The target is histone deacetylase complex subunit SAP18.

Target sequence: MAVESRVTQEEIKKEPEKPIDREKTCPLLLRVFTTNNGRHHRMDEFSRGNVPSSELQIYTWMDATLKELTSLVKEVYPEARKKGTHFNFAIVFTDVKRPGYRVKEIGSTMSGRKGTDDSMTLQSQKFQIGDYLDIAITPPNRAPPPSGRMRPY

Starting binder: SSFEFFKALNKLARKYAEGEEDIREIFSNLEIMKKLRQAFRNGGEKALEEEIVKFFEEIAKKRLEARQ

Predicted complex (target, then binder):
């Protein structure tokens, strides 16, 4: 009866931006890793069953902003509240078709100063369940290392 | 606000939880999250702290009883 000779190629769906009602959804676990020298962790520090020792576990929602995440990190590392402290955010990810971890820098924030990336969300940057967040923290009075992304500061 | 509740919640969970499983039991349960949010709305971080300690104590007590 049915002919099974045709492979249907499904349309690649654009992932819609979903508004999140934080009162009606449970938060997700975000695994965060930090440095204090302004450099992201090397990708060979991430492997199956092995991650950097600087892990911070944060429960939040996909609409969390970089400003909100900065505030949560400052609760753990109060020294990072010092004015001029710079936070460079990157998503660390892999997929099943490629070996190894990759890094995508997404934006930055600075203690004591409003920036254009403050309202950027994890969702807007296509963060996925299972990804890590790597935060390169630069103390005040030091220039952050050059980045592959334009800095808002 | 919603962010202030969640900032306080993460801080207090980190302070009082004995393990990640305890945190997941609370954060994956919408009814518990509603109670914690209401406590924060009614009495701020102090009321939230009292309520979250009660939940962690209940979890610990049930685990002890299950081993008997």
């Amino acid at each position: 009866m049915a002919v099974e000779s045709r492979v249907t190629q499904e349309e690649i769906k654009k992932e819609p931006e979903k508004p999140i009602d934080r009162e009606k959804t449970c938060p997700l676990l975000l695994r965060v890793f930090t440095t204090n020298n302004g450099r992201h962790h090397r990708m060979d520090e991430f492997s199956r069953g092995n991650v950097p020792s600087s892990e911070l576990q944060i429960y939040t929602w996909m609409d969390a902003t970089l400003k909100e995440l900065t505030s949560l990190v400052k609760e753990v590392y109060p020294e990072a509240r010092k004015k001029g402290t710079h936070f460079n955010f990157a998503i660390v990810f892999t997929d099943v078709k490629r070996p190894g971890y990759r890094v995508k820098e997404i934006g930055s924030t600075m203690s004591g100063r409003k920036g254009t990336d403050d309202s950027m969300t994890l969702q807007s940057q296509k963060f996925q369940i299972g990804d890590y967040l790597d935060i390169a923290i630069t103390p005040p009075n030091r220039a952050p290392p050059p980045s592959g992304r334009m800095r808002p500061y | 606000s919603s962010f202030e509740f969640f900032k306080a919640l993460n801080k207090l969970a980190r302070k009082y939880a004995e393990g990640e499983e305890d945190i997941r039991e609370i954060f994956s349960n919408l009814e518990i999250m509603k109670k914690l949010r209401q406590a924060f709305r009614n009495g701020g971080e102090k009321a939230l702290e009292e309520e979250i300690v009660k939940f962690f104590e209940e979890i610990a007590k049930k685990r002890l009883e299950a081993r008997q």

All structures and outcomes here come from a prediction model, and real binding may differ.

Round 1 makes N10K in the binder's first helix, and predicted binding is reduced. N10 hydrogen bonds to the backbone of target Y59, in a strand, whereas with lysine the model cannot place the binder reliably. A short amide probably suits that backbone better than a long, charged side chain. The starting design remains the parent sequence, the best so far and the base for the next round.

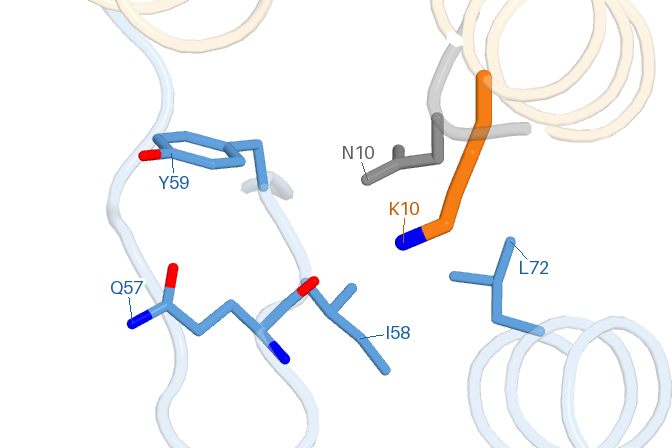
N10K beside target Q57, I58, Y59 and L72, with the old side chain in gray, the new one in orange and target residues in blue. Here and below, any dashes link polar atoms that lie close in one sampled model; the text follows the consensus of the predictions, so the two can differ.

Round 2 tries F3W, also in the first helix, for a large predicted gain. F3 lies against E68 and S71 on a target helix, and tryptophan keeps both while reaching L72. Binder F5 also picks up target W61, and binder F6 adds target A64 and E68. The benefit may come from covering more nonpolar surface and from a better seating of the helix as a whole. W3 enters the parent sequence.

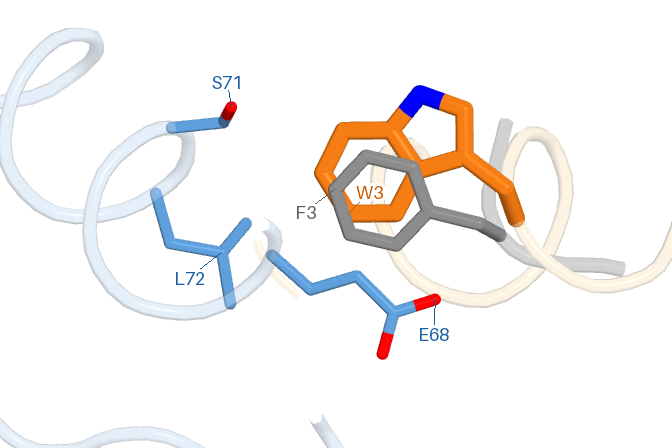
F3W with target E68, S71 and L72.

Round 3 combines L30F and M33F in the third helix and comes out far behind in the prediction. Binder L30 rests on the target loop at K24, T25 and C26, and binder M33 on target P27 and W61. The double mutant has no dependable docked structure. Two rigid rings may fit this surface poorly, but the round cannot divide the blame, and both are dropped.

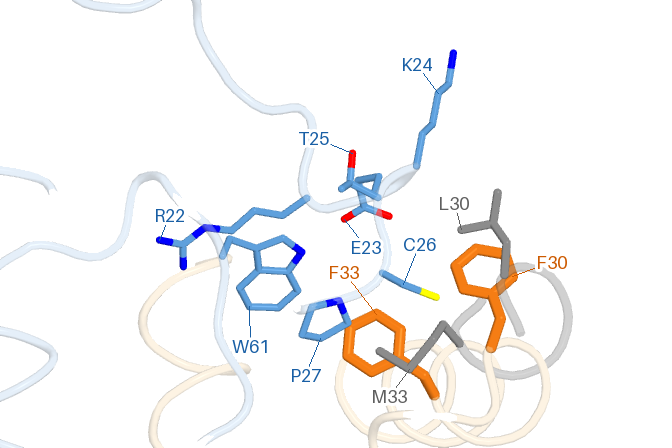
L30F and M33F with the target loop from R22 to P27 and with W61.

In round 4, L30F alone ranks lower. The ring keeps target K24 but gives up the leucine's contacts with T25 and C26, and binder M33 loses target W61. In this parent sequence, the larger side chain seems to follow the loop less closely, so L30 stays.

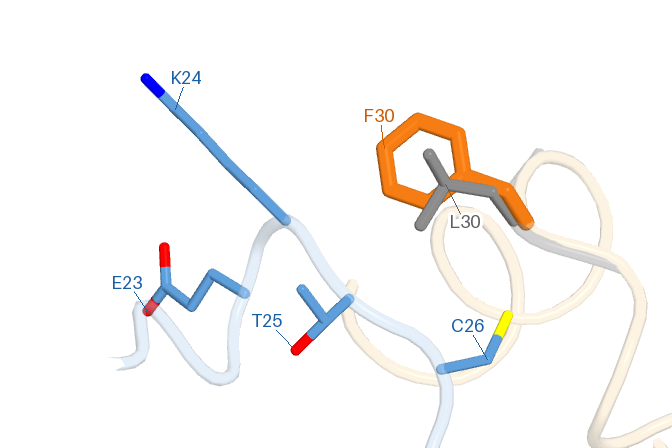
L30F with target E23, K24, T25 and C26.

Round 5 pairs K11R with L30F, and the result is a large predicted loss. Binder K11, in the first helix, has no lasting contact with the target, and the mutant cannot be docked with confidence. The loss exceeds that of L30F alone, so the arginine appears to add a cost, though the contacts do not say why. Neither mutation is kept.

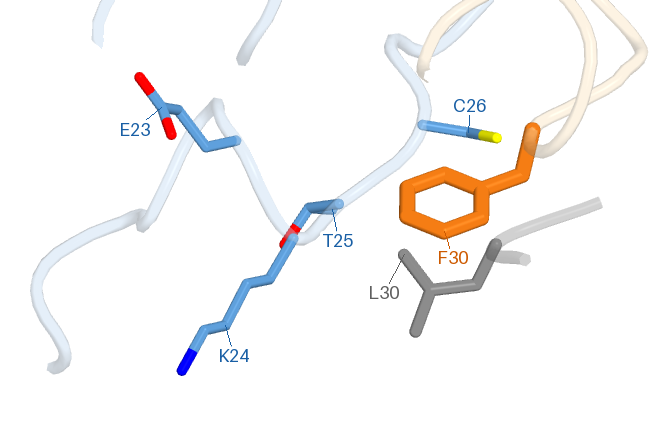
L30F with the target loop from E23 to C26.

With F6M and F27W in round 6, predicted binding is essentially unchanged. Methionine holds on to target T60, W61 and L72 but lacks the phenylalanine's contacts with A64 and E68. In the second helix, W27 keeps target Y59 and adds P27. Elsewhere, binder R24 leaves target Y59 and binder M33 leaves target W61. The mutations may offset each other or may each matter little, and the parent sequence stands.

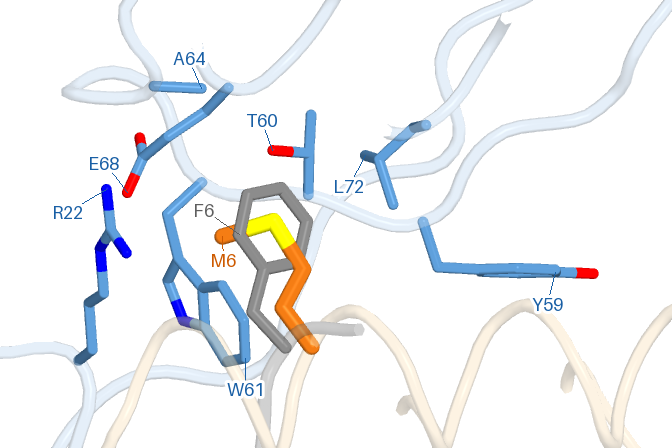
F6M with target R22, Y59, T60, W61, A64, E68 and L72.

Round 7 introduces A13R and R14K in the first helix, a pair predicted to be very harmful. Binder A13 sits against target Y59 and binder R14 against target V76, while the mutant's position on the target is uncertain. Arginine may be too bulky for the alanine's place, or lysine may cover the valine less well. The two are not tested separately, and both are discarded.

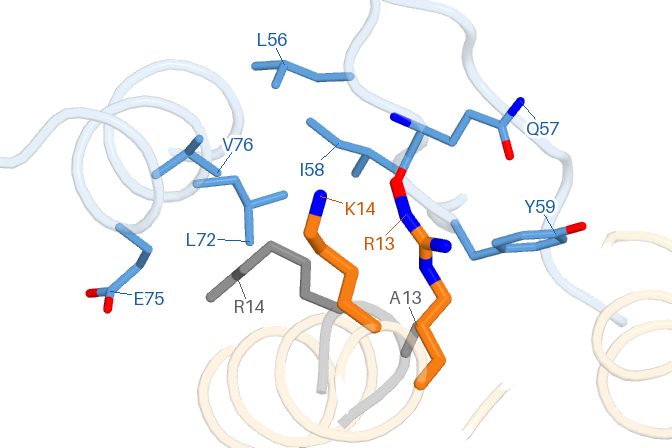
A13R and R14K with target L56 to Y59, L72, E75 and V76.

Round 8, with I23T in the second helix and R41L in the third, ranks far lower. Threonine still touches target Y59, as the isoleucine does, and adds a hydrogen bond to it. Leucine, however, cannot replace the salt bridge from R41 to target E23 and makes no lasting contact. Binder E20 gains target L29, but binder F5, F6 and A13 lose target W61, A64 and Y59, respectively. The missing charge pair and the smaller nonpolar surface at position 23 are both plausible causes. The parent sequence keeps I23 and R41.

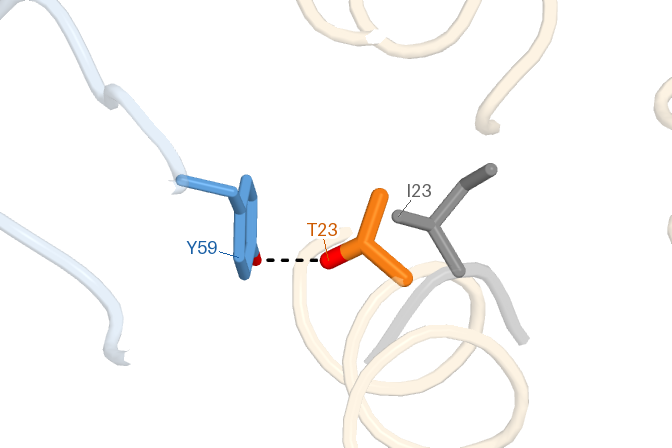
I23T with target Y59.

Round 9 tests M33F by itself, and predicted binding is sharply reduced. The methionine lies against target P27 and W61, but phenylalanine leaves the model unsure where the binder sits. This mutation alone could account for the loss in round 3. A flexible, unbranched side chain probably fits here more easily than a ring, and M33 is retained.

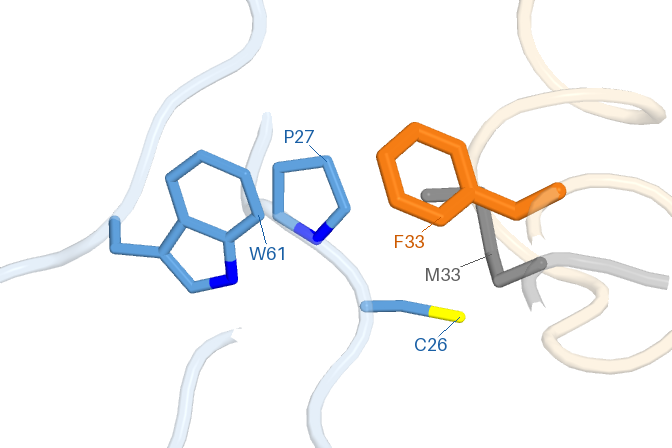
M33F with target C26, P27 and W61.

Round 10 brings in F6I and R24Y and comes out ahead in the prediction. Isoleucine keeps target T60 and W61 and trades A64, E68 and L72 for P27 and Y59. In the second helix, Y24 touches target L29 where the arginine touched Y59. Binder S2 now meets target R22 and W61, and binder R37 gains a hydrogen bond to the backbone of target E23. In exchange, binder F5 loses target W61, binder N10 loses target L72, and the salt bridge from binder K7 to target E75 disappears. The binder seems to settle toward the target's loop and strand, though neither mutation can be credited alone. Both join the parent sequence.

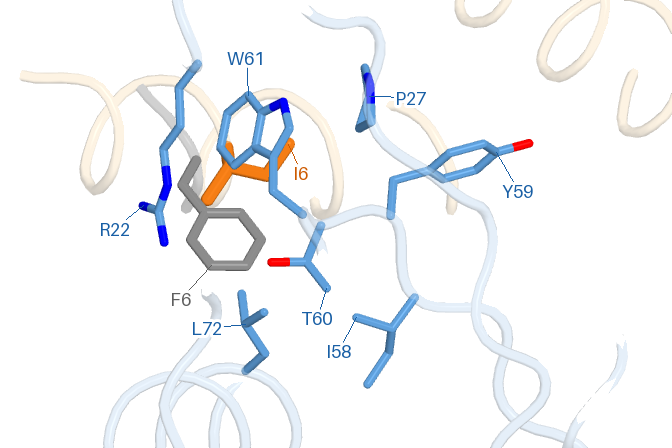
F6I with target R22, P27, I58 to W61 and L72.

In round 11, I6R gives a predicted loss. The arginine keeps target W61 and forms a salt bridge with E68, but it leaves P27, Y59 and T60 and brings its positive charge close to target R22. Binder S2 loses target R22 and W61, and binder E20 loses its hydrogen bond to target Q57, although binder K7 and Y24 gain target E75 and Y59, respectively. Repulsion and lost nonpolar packing probably outweigh the salt bridge, and I6 stays.

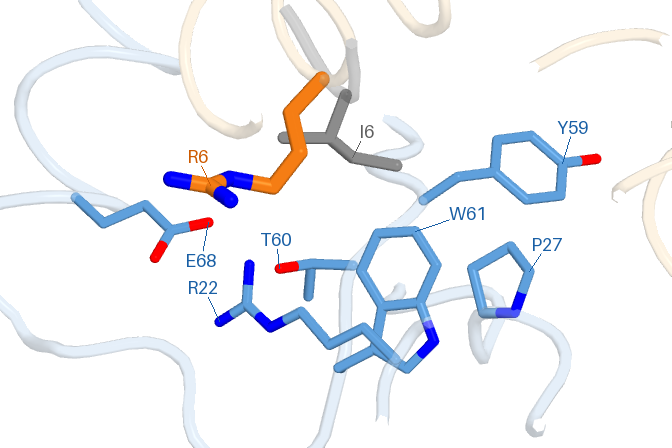
I6R with target R22, P27, Y59, T60, W61 and E68.

Round 12 applies L30F and M33F to the updated parent sequence, and the pair ranks much lower. F30 touches target K24 and C26 just as leucine does, and F33 extends the methionine's contact with target P27 to T25, C26 and W61. Binder R37 gains a salt bridge with target E23 but loses its hydrogen bonds to the backbone of target R22, E23 and T25. The added bulk may push R37 off the loop, costing more than the extra packing returns. The pair is set aside.

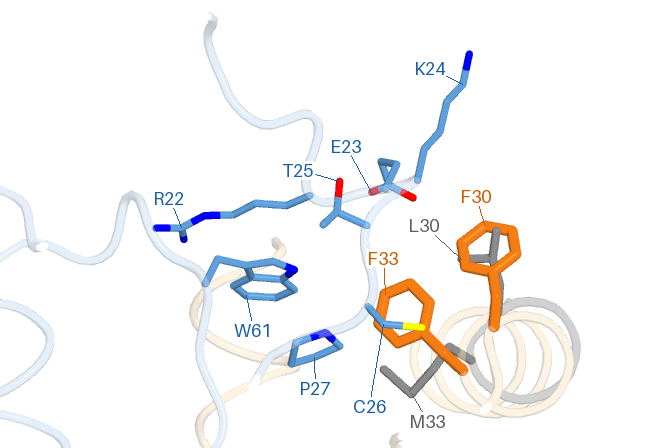
M33F and L30F with target R22 to P27 and W61.

Round 13 makes W3F and K62R, which together are predicted to be helpful. The restored phenylalanine touches target E68, S71 and L72, as tryptophan does, so in this background L72 is within reach of the smaller ring. Binder K7 gains target L72 and E75, while binder I6 loses target T60. Position 62, in the fourth helix, makes no lasting target contact as either lysine or arginine. The closer approach of K7 may help, but the share of each mutation is unknown. Both are carried forward.

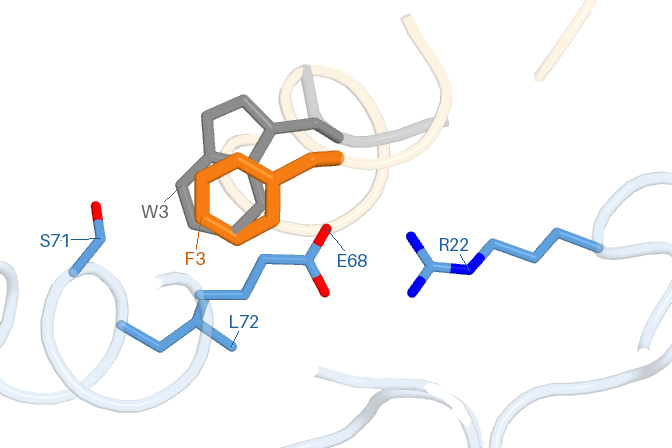
W3F with target R22, E68, S71 and L72.

I6L and E20P, in round 14, produce a large predicted loss. Leucine keeps target W61 but exchanges P27 and Y59 for T60 and L72. In the second helix, proline only grazes target Q57 and Y59 and cannot make the glutamate's hydrogen bond to Q57. Binder M33 regains target W61, but binder S2 loses target R22 and binder R37 loses its bond to the backbone of target E23. Altered branching at position 6, the missing hydrogen bonds or proline's constraint on the backbone could each contribute. The parent sequence is unchanged.

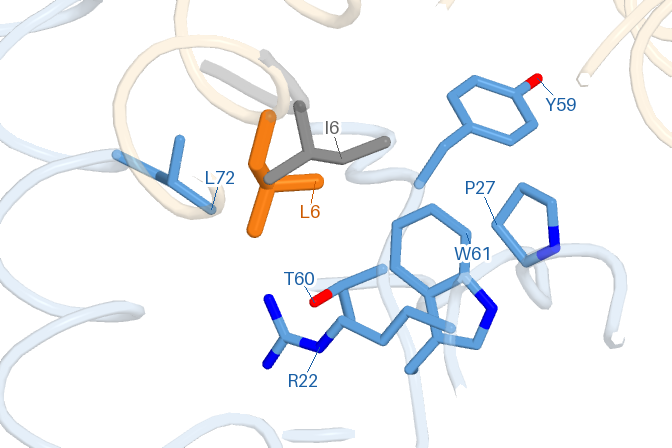
I6L with target R22, P27, Y59, T60, W61 and L72.

Round 15 puts L30F alone into the current parent sequence, where it is predicted to be harmless. The ring keeps target K24 and loses C26, while binder E20 lies against target Q57 and nears the like charge of target E55. The contacts do not explain why the cost seen in round 4 is absent. With no advantage to the ring, L30 remains.

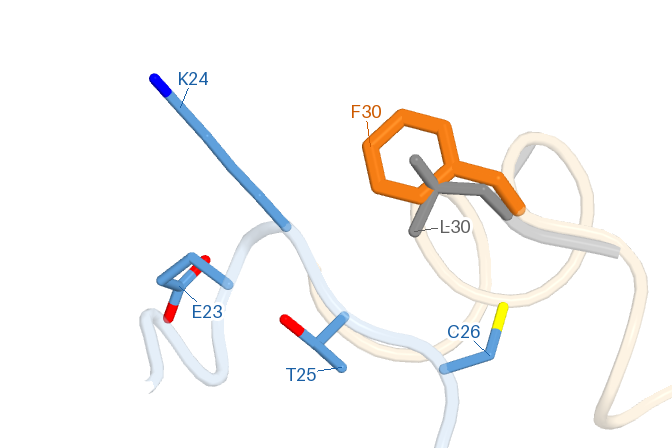
L30F with target E23, K24, T25 and C26.

Round 16 tries F3Y, which ranks about level with the parent sequence. Tyrosine covers the same target E68, S71 and L72, although binder K7 loses target L72. The ring presumably does the work, with little added by the hydroxyl, and F3 is kept.

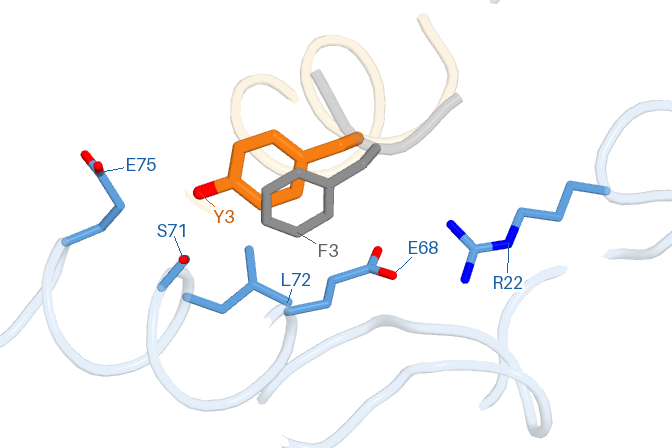
F3Y with target R22, E68, S71, L72 and E75.

The best design is the one from round 13, which differs from the start by F6I, R24Y and K62R. It comes out far ahead of the start in the prediction, and its interface is modelled with confidence.

Final binder: SSFEFIKALNKLARKYAEGEEDIYEIFSNLEIMKKLRQAFRNGGEKALEEEIVKFFEEIAKRRLEARQ

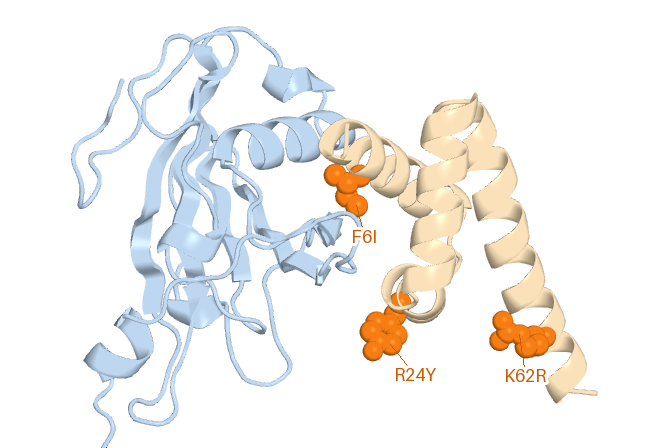
The whole final complex, with the target in pale blue, the binder in pale orange and the side chains that differ from the start as orange spheres.

Against SAP18, the predictions favor a nonpolar center with hydrogen bonds and a salt bridge around it. Binder position 3 suits an aromatic ring over target E68, S71 and L72, with the preferred size depending on the background. Position 6 suits a nonpolar residue, best seen as isoleucine against target P27, Y59 and W61, in a design that also carries Y24. Binder I23 and F27 add packing on target Y59, while binder L30 and a flexible M33 follow the target loop from K24 to P27. Binder K7 and R14 lie along the target helix, from L72 to V76.

The favored polar contacts run from binder N10 to the backbone of target Y59, from binder S2 to target R22, and from binder E20 to target Q57. Binder R37 bonds to the backbone of target R22 and E23, and binder R41 pairs with the charge of target E23.

The predictions argue against lysine at binder position 10, arginine at 6 and phenylalanine at 33, and phenylalanine at 30 is neutral at best. The pairs K11R with L30F, A13R with R14K, I23T with R41L, and I6L with E20P are also disfavored. Added packing or a new salt bridge does not ensure a predicted gain, particularly when existing hydrogen bonds are lost along the way.